# Mutating a nanobody against a PadR family regulator

The site posed a problem of mixed chemistry: tyrosine rings and small hydrophobic patches lay among acidic and basic side chains, spread over helices, strands and loops. A binder had to cover the nonpolar surface without burying charges that lacked partners. The target was a PadR family transcriptional regulator from Acetobacter, possibly a single domain of it.

Target sequence: MAEPNLVQFRKGVLELCVLALLEHADAYGYEIANRLADAIDMGEGTIYPLMRRMQKEKVVVTYLVESPSGPPRKYYRLTEEGRQNLSRQKAAWTGFTRAVNAVLDAGQDGTS

Starting nanobody (VHH, 118 residues): QVQLVESGGGLVQAGGSLRLSCVVSGSVSTIIVMGWYRQAPGKQRELVAAIFGLGTIDYVDSVKGRFTISKDNAKKTVYLQMNSLKPEDTADYFCNLLLRGSEPYDVWGQGTQVTVSS

Predicted starting complex, target first:
Amino acid sequence: MAEPNLVQFRKGVLELCVLALLEHADAYGYEIANRLADAIDMGEGTIYPLMRRMQKEKVVVTYLVESPSGPPRKYYRLTEEGRQNLSRQKAAWTGFTRAVNAVLDAGQDGTS
Amino acid sequence: QVQLVESGGGLVQAGGSLRLSCVVSGSVSTIIVMGWYRQAPGKQRELVAAIFGLGTIDYVDSVKGRFTISKDNAKKTVYLQMNSLKPEDTADYFCNLLLRGSEPYDVWGQGTQVTVSS
Repeated sequence: MAEPNLVQFRKGVLELCVLALLEHADAYGYEIANRLADAIDMGEGTIYPLMRRMQKEKVVVTYLVESPSGPPRKYYRLTEEGRQNLSRQKAAWTGFTRAVNAVLDAGQDGTS
Repeated sequence: QVQLVESGGGLVQAGGSLRLSCVVSGSVSTIIVMGWYRQAPGKQRELVAAIFGLGTIDYVDSVKGRFTISKDNAKKTVYLQMNSLKPEDTADYFCNLLLRGSEPYDVWGQGTQVTVSS
């Protein structure tokens, strides 16, 4: 039985997490999926559709990289638009989490 | 400019071990892949071990369990530990970085010879 609240929290931050991973490194899809499965318990069935959307929205671009085993790997890189998107999402996340934590920690200020 | 200097090659008997080092110098942009390639006489160069963008490591099947790629970020060095060496491992070994630029590009070392005698 899934934990519905946890699943929704994860989905809400998934794009931010992908952007953050790609800020300092280009990476291929399986590597991104494994890192996020470890960090926030999200599976490949969620990650690959997101990556395809991000490519369509020109937030990332792709290229092929040689592999010592198996076929070439599709790497993802942030575009300039993707870097700007990451910056905006980081700022939004920081403000949002500060507000939520204030409420949770004894919640005297639930406002702007 | 990025420069790669390999060391640690040499002559070794079958079953022996060698540790290759690749020292990275210069201004290094984002590294996409750190790899070791080898090229035996008359053969095409092959990628034998790589560290990918988020740290995933992979090997060509013929060296799995015998070779270990690693890095030391503080020393800007990439290593290839080669154990249980076989005559078929005889080759020139090259360090390679795939770097980020407007398009991805490779930087190569000059290579270090590994010769495994029976």

All structures and binding outcomes here were computed, and none was measured. Residues are numbered sequentially along each chain, without an antibody numbering scheme. Each design was made from the best one so far, called the parent.

In the starting model, the binder's CDR2 lay across the target's Tyr28, Glu31, Arg73 and Tyr75, and CDR1 also reached Tyr75. Framework residues Tyr37 and Leu47 met the target loop around Glu66, while CDR3 contacted the target's Asp26, Tyr63, Val65 and Arg77.

## V33T+F52H+G53Y

The V33T+F52H+G53Y substitutions greatly reduced predicted affinity. In the parent, Phe52 rested against the target's Tyr28, Pro68, Arg73 and Tyr75, the Gly53 backbone hydrogen-bonded to that Tyr75, and Val33 only grazed the target. The variant could not be placed reliably. A smaller, more polar ring at 52 or added bulk at 53 may have spoiled the fit, but their effects were not separated.

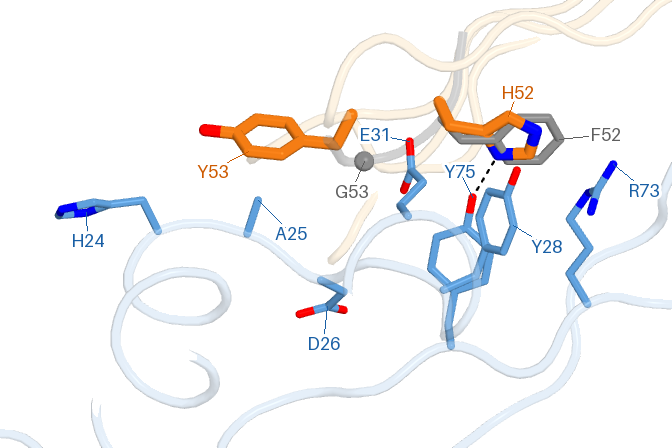
F52H and G53Y near target Tyr28, Glu31, Arg73 and Tyr75, with old side chains gray, new ones orange and target residues blue. Here and below, any dashes link polar atoms that lie close in one sampled model; the description keeps to bonds found in a majority of the models.

## L54V

A note on L54V: it sharply weakened predicted affinity. Leu54 of CDR2 had nestled against the target's Ala27, Glu31 and Ile32, with backbone hydrogen bonds to Glu31 and Arg35. With valine, no dependable binding arrangement emerged. Valine is hydrophobic too, but it is shorter and branches next to the backbone, so reach and shape probably mattered here.

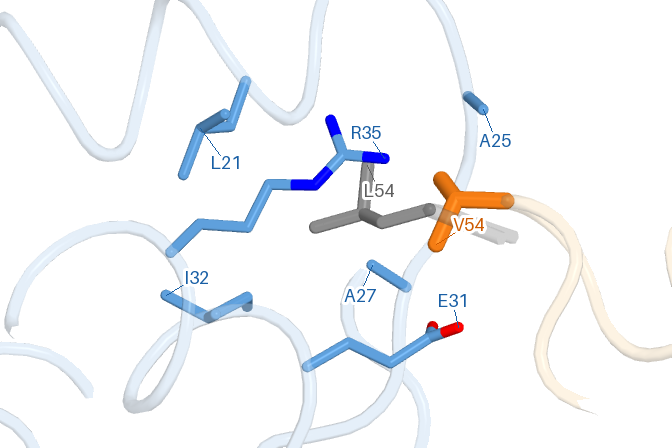
L54V with target Ala27, Glu31, Ile32 and Arg35.

## I32F+G53H+T56K

Predicted affinity after I32F+G53H+T56K stood far below the parent's. The binder's Ile32 had contacted the target's Asp26, Tyr63 and Tyr75, Gly53 had bonded to target Tyr75, and Thr56 had held target Glu31 through both side chain and backbone. The new complex was too uncertain to read. Every replacement was larger, making crowding plausible without identifying a culprit.

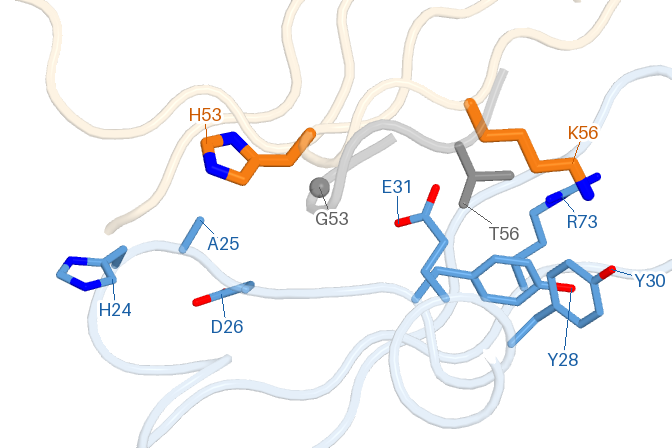
T56K and G53H near target Asp26, Tyr28, Tyr30 and Glu31.

## T30I

Against the target, the T30I variant was predicted to perform about on par with the parent. Thr30 of CDR1 only brushed the target's His24, and isoleucine made no lasting contact. This peripheral position seemed to accept either a hydroxyl or a hydrocarbon group. The starting design remained the parent.

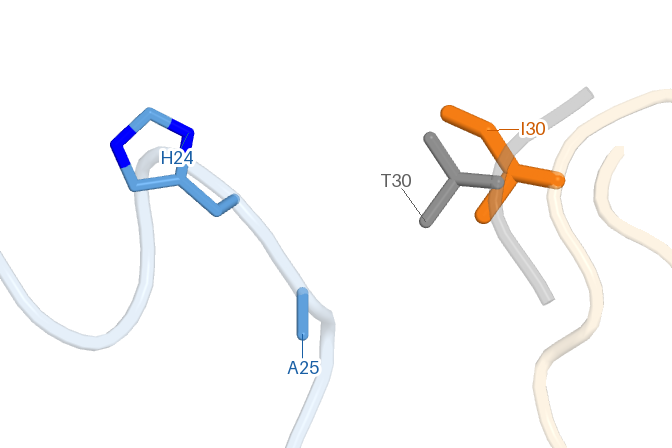
T30I beside target His24 and Ala25.

## F52R+L54N+L98G

With F52R+L54N+L98G, computed binding went down steeply. The mutations replaced two hydrophobic CDR2 residues with polar ones and removed the CDR3 leucine that lay against the target's Val65. No trustworthy pose remained. Loss of nonpolar surface was a likely cause, though each mutation's share was unknown.

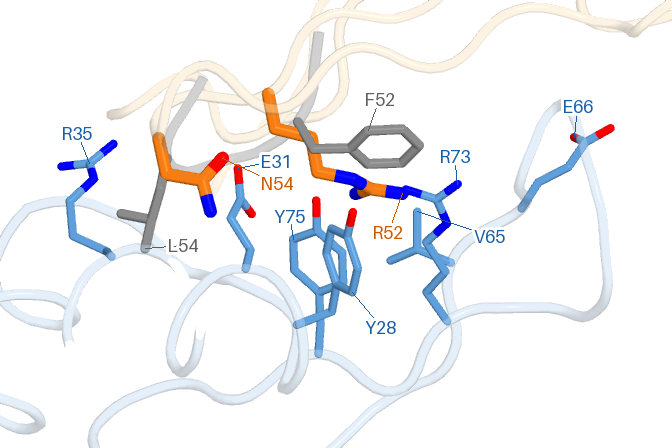
F52R and L54N, laid onto the parent's pose, near target Tyr28, Glu31, Arg35 and Arg73.

## D106H

The D106H substitution enhanced predicted affinity, and this design became the parent. Neither aspartate nor histidine at this CDR3 position touched the target consistently, so the contacts did not explain the gain. Removing a negative charge might have acted indirectly, through loop conformation or longer-range electrostatics.

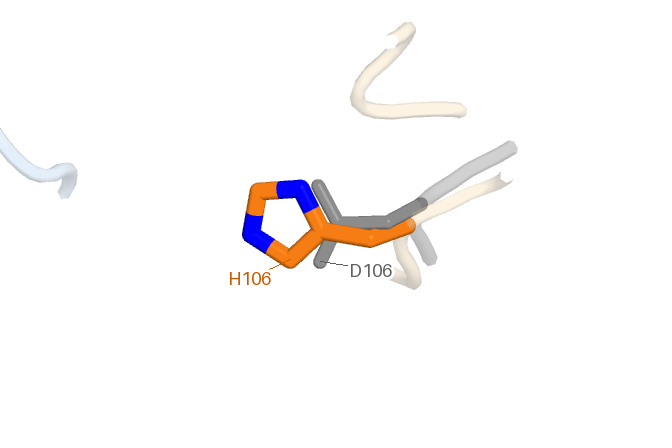
D106H, with no target residue close enough to be drawn.

## D58E

As for D58E, it weakened predicted affinity. Asp58 of CDR2 had formed a salt bridge with the target's Arg73, hydrogen-bonded to Ser69 and leaned on Pro68. Glutamate kept the Arg73 and Pro68 contacts but bonded to target Tyr28 in place of Ser69, and the binder's Phe52 lost its packing against Arg73. With the charge unchanged, the extra methylene apparently disturbed the local geometry.

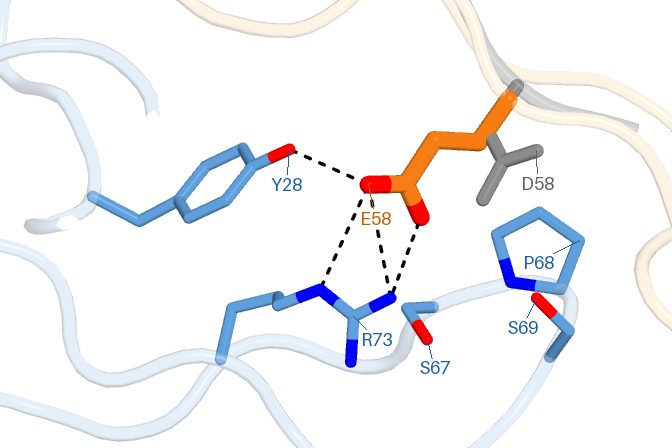
D58E among target Tyr28, Pro68, Ser69 and Arg73.

## T56R

Modelled affinity after T56R stood far below that of the parent. Thr56 had sat against the target's Tyr28 and Glu31, hydrogen-bonding to the glutamate through its hydroxyl and backbone. Arginine lay along target Tyr30 and Glu31 but lost those bonds and formed no salt bridge. An opposite charge was seemingly no substitute for a short, well-placed hydrogen-bond donor.

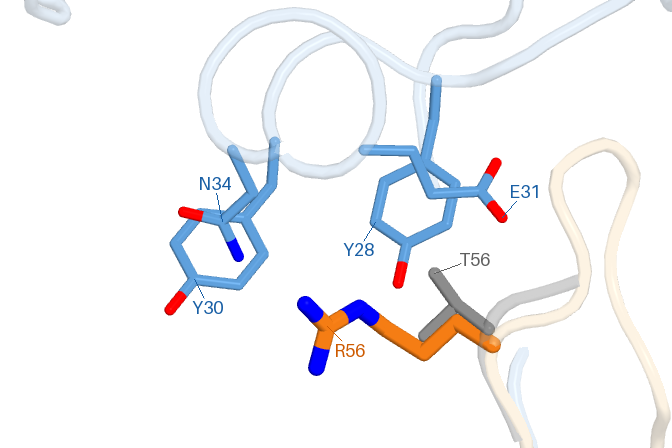
T56R with target Tyr28, Tyr30, Glu31 and Asn34.

## S102P

The S102P variant performed much like the parent in the predictions and was not kept. Serine and proline both only skimmed the target's Arg77. Proline restricts the backbone, but this part of CDR3 appeared to tolerate that without benefiting.

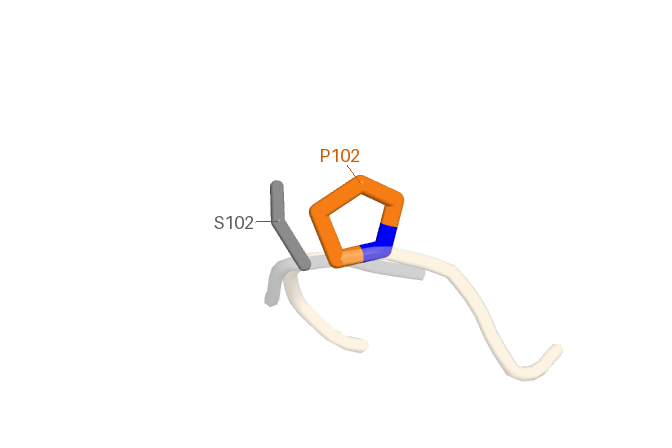
S102P, with no target residue near enough to be shown.

## F52M+L54D+G55K

With F52M+L54D+G55K, predicted binding went down. Met52 touched the target's Ser67 and Arg73 but gave up Tyr28, Pro68 and Tyr75. Asp54 and Lys55 made no stable contacts, whereas leucine and glycine had both bonded to target Glu31 through the backbone. The binder's Gly53 and Thr56 also lost backbone bonds, although its Ala50 gained contact with Pro68. CDR2 seemed to have loosened from the helix. The contacts did not explain why this cost less than L54V alone.

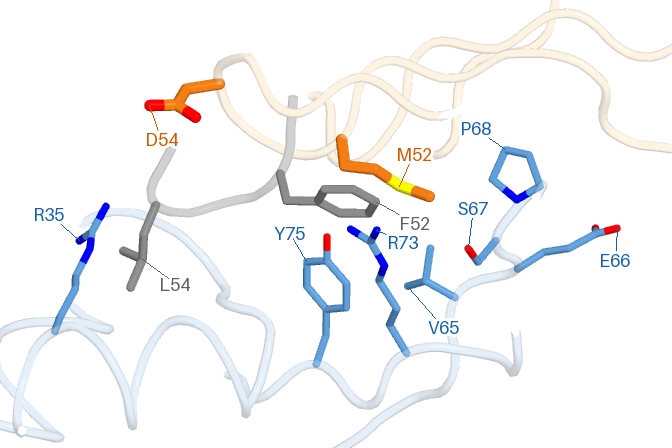
F52M and L54D near target Arg35, Ser67, Pro68, Arg73 and Tyr75.

## G55M+L98M+S102T

The G55M+L98M+S102T substitutions strongly reduced computed affinity. In CDR3, Met98 reached the target's Tyr63 as well as Val65, and Thr102 gained a backbone bond to target Arg77. In CDR2, however, Met55 lost the backbone bond to target Glu31, Gly53 lost its bond to target Tyr75, and Phe52 left target Tyr28. Framework Tyr37 also stopped packing against target Glu66. These losses presumably outweighed the CDR3 gains, though no mutation was tested alone.

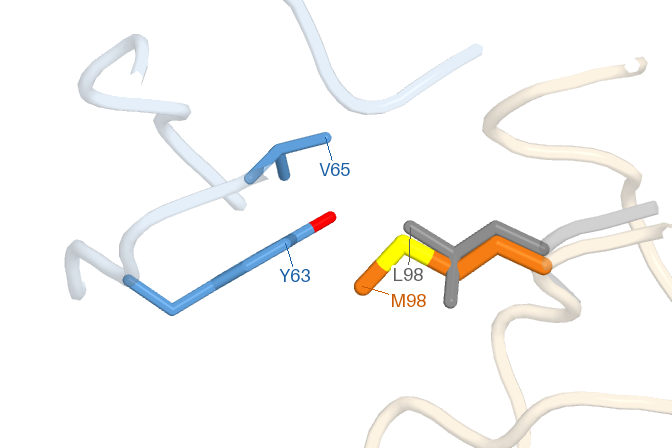
L98M beside target Tyr63 and Val65.

## D58L

A note on D58L: it severely weakened modelled affinity. Leucine is similar to aspartate in shape but can neither pair with the target's Arg73 nor offer a side-chain hydrogen bond to Ser69, and the variant found no convincing placement. Together with the milder loss from D58E, this suggested that position 58 needed a carboxylate, preferably on the shorter side chain.

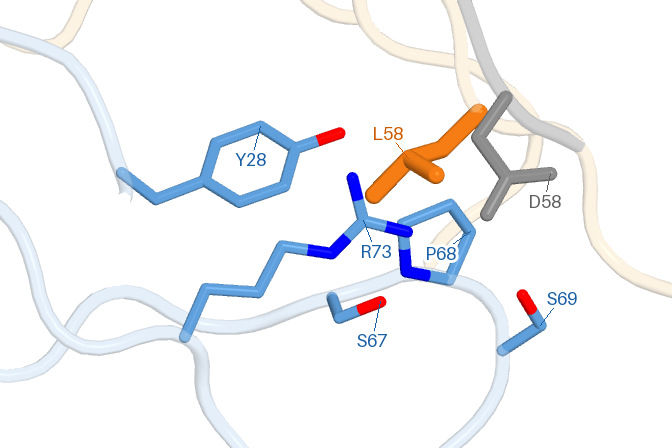
D58L, laid onto the parent's pose, with target Pro68, Ser69 and Arg73.

## F52T+L54A+R100S

Expected affinity after F52T+L54A+R100S stood far below the parent's. The mutations shortened the CDR2 side chains that covered the target's tyrosines and helix, and removed Arg100, the salt-bridge partner of target Asp26. The model settled on no reliable complex. Too little may have remained to fill the interface, and the role of Arg100 could not be singled out.

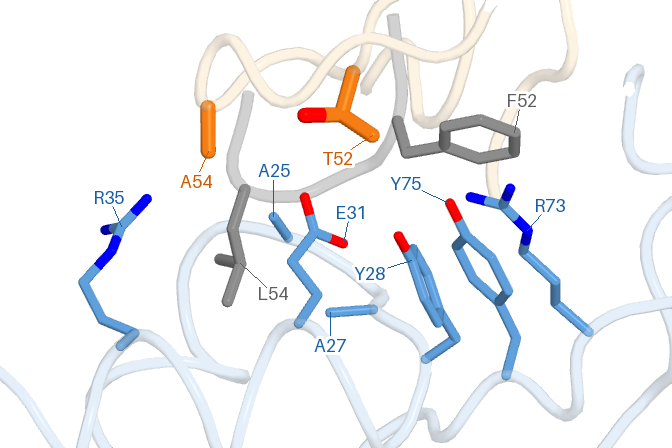
F52T and L54A, laid onto the parent's pose, near target Ala27, Tyr28, Glu31 and Tyr75.

## T30I+M34T+P104E

Against the target, the T30I+M34T+P104E variant was predicted to perform better than the parent. Glu104 kept proline's contact with the target's Tyr63 and added a salt bridge to Arg77. Ile30 only grazed target His24, and position 34 had no persistent contact before or after. Elsewhere, new backbone bonds joined binder Ile32 to target Tyr75 and binder Gly53 to target Glu31. The binder's Ala50 met target Pro68, while its Gly101 lost a backbone bond to Arg77.

The salt bridge was an attractive explanation, since an acid could offset the repulsion between binder Arg100 and target Arg77. However, although T30I alone had been about neutral, M34T and P104E were never separated. All three were carried forward with D106H as the new parent.

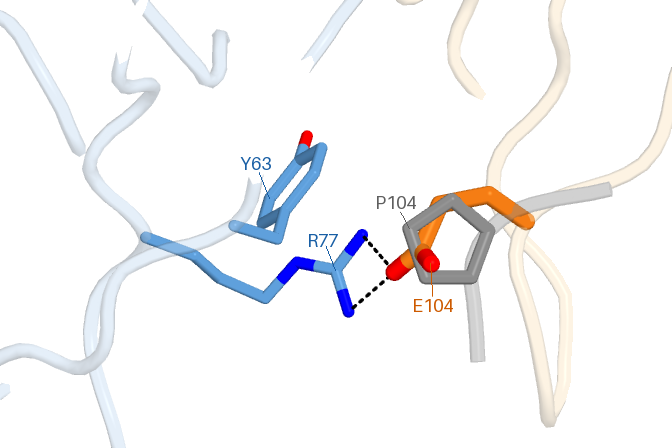
P104E with target Tyr63 and Arg77.

## G53N

With G53N, modelled binding went down. The Gly53 backbone had bonded to the target's Glu31 and Tyr75, whereas asparagine bonded to the backbone of target Asp26. The binder's Ile32 and Leu54 lost backbone bonds to Tyr75 and Glu31 respectively, and its Phe52 came away from target Tyr28. Glycine probably allowed a close approach that a side chain obstructed, consistent with the earlier tyrosine and histidine designs.

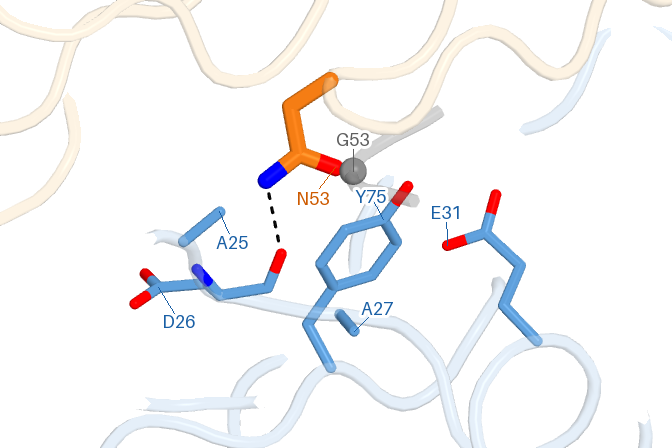
G53N near target Asp26, Glu31 and Tyr75.

## L54Y

The L54Y substitution reduced predicted affinity. Tyrosine reached farther, contacting the target's Leu21 and Ala25 and hydrogen-bonding to the Leu21 backbone. It gave up leucine's packing against target Ile32 and the backbone bond to Arg35. The binder's Ile32 and Gly55 lost backbone bonds too, and its Thr56 left target Tyr28. The ring seemed to win contacts at its neighbours' expense, and leucine was favored over both larger and smaller replacements.

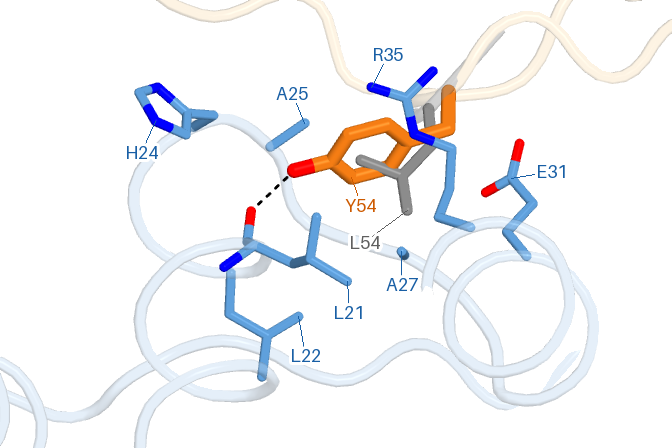
L54Y among target Leu21, Ala25, Ala27, Glu31 and Arg35.

## F52G+G53M+R100Y

As for F52G+G53M+R100Y, it greatly weakened computed affinity. Gly52 retained almost none of the phenylalanine's packing, and Met53 traded its backbone bonds for contact with the target's Ala25 and Asp26. Tyr100 stayed against target Arg77, shedding the like-charge repulsion but also the salt bridge to Asp26. The nanobody shifted on the target, and its Ile32 and Leu54 lost contacts. Reshaping CDR2 may have driven that movement, though R100Y could have contributed.

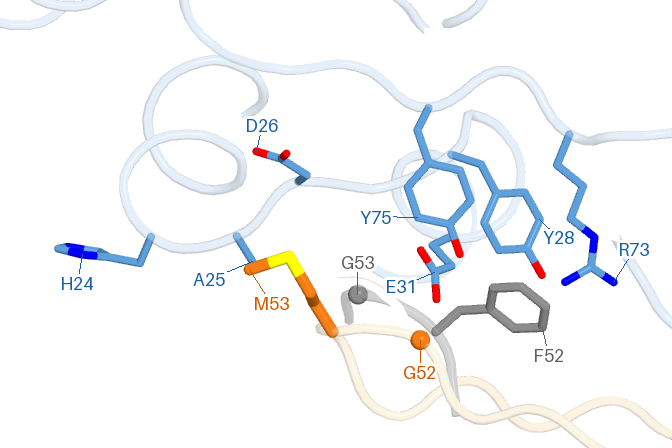
F52G and G53M near target Ala25, Asp26, Tyr28, Glu31 and Tyr75.

## T30I+M34T+P104E+D106H

The best design overall carried T30I+M34T+P104E+D106H and left CDR2 unchanged. It was predicted to bind far better than the starting nanobody, with moderate confidence in the modelled interface.

Final sequence: QVQLVESGGGLVQAGGSLRLSCVVSGSVSIIIVTGWYRQAPGKQRELVAAIFGLGTIDYVDSVKGRFTISKDNAKKTVYLQMNSLKPEDTADYFCNLLLRGSEEYHVWGQGTQVTVSS

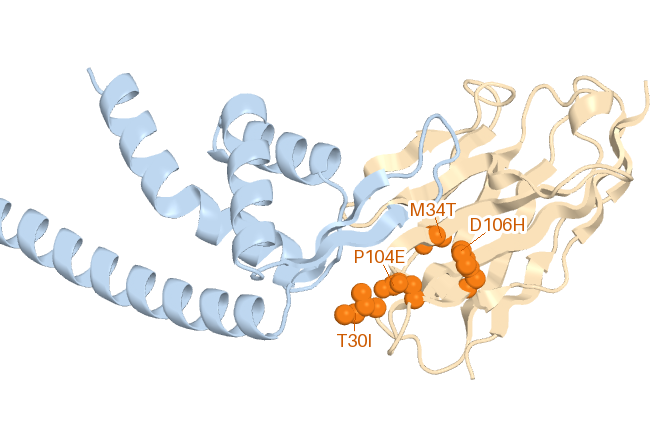
The whole final complex, with the target pale blue, the binder pale orange and the side chains of T30I+M34T+P104E+D106H as orange spheres.

## What the predictions favored

CDR2 carried the core of the interface. The predictions favored an aromatic Phe52 among the target's tyrosines, a leucine at 54 against the helix, and glycines at 53 and 55 whose backbones could reach target Glu31. They also favored a short hydroxyl side chain at 56 for that same glutamate, and aspartate at 58 for target Arg73 and Ser69. Single mutations supported the preferences at 53, 54, 56 and 58, while those at 52 and 55 rested on combined changes.

Around this core, the binder's Ile32, Leu47, Ala50 and Leu98 supplied nonpolar packing, Tyr37 bonded to target Glu66, and Arg100 paired with target Asp26. The gains came from outside CDR2: histidine at 106, for reasons unresolved, and a combination that placed an acid at 104 beside target Arg77. Positions 30 and 102 tolerated the single changes tried.

The predictions argued against adding side chains to the CDR2 glycines, resizing Leu54, putting a long basic residue at 56, and lengthening or neutralizing Asp58. New contacts elsewhere did not compensate when the CDR2 backbone lost its hydrogen bonds to the target's Glu31 or Tyr75.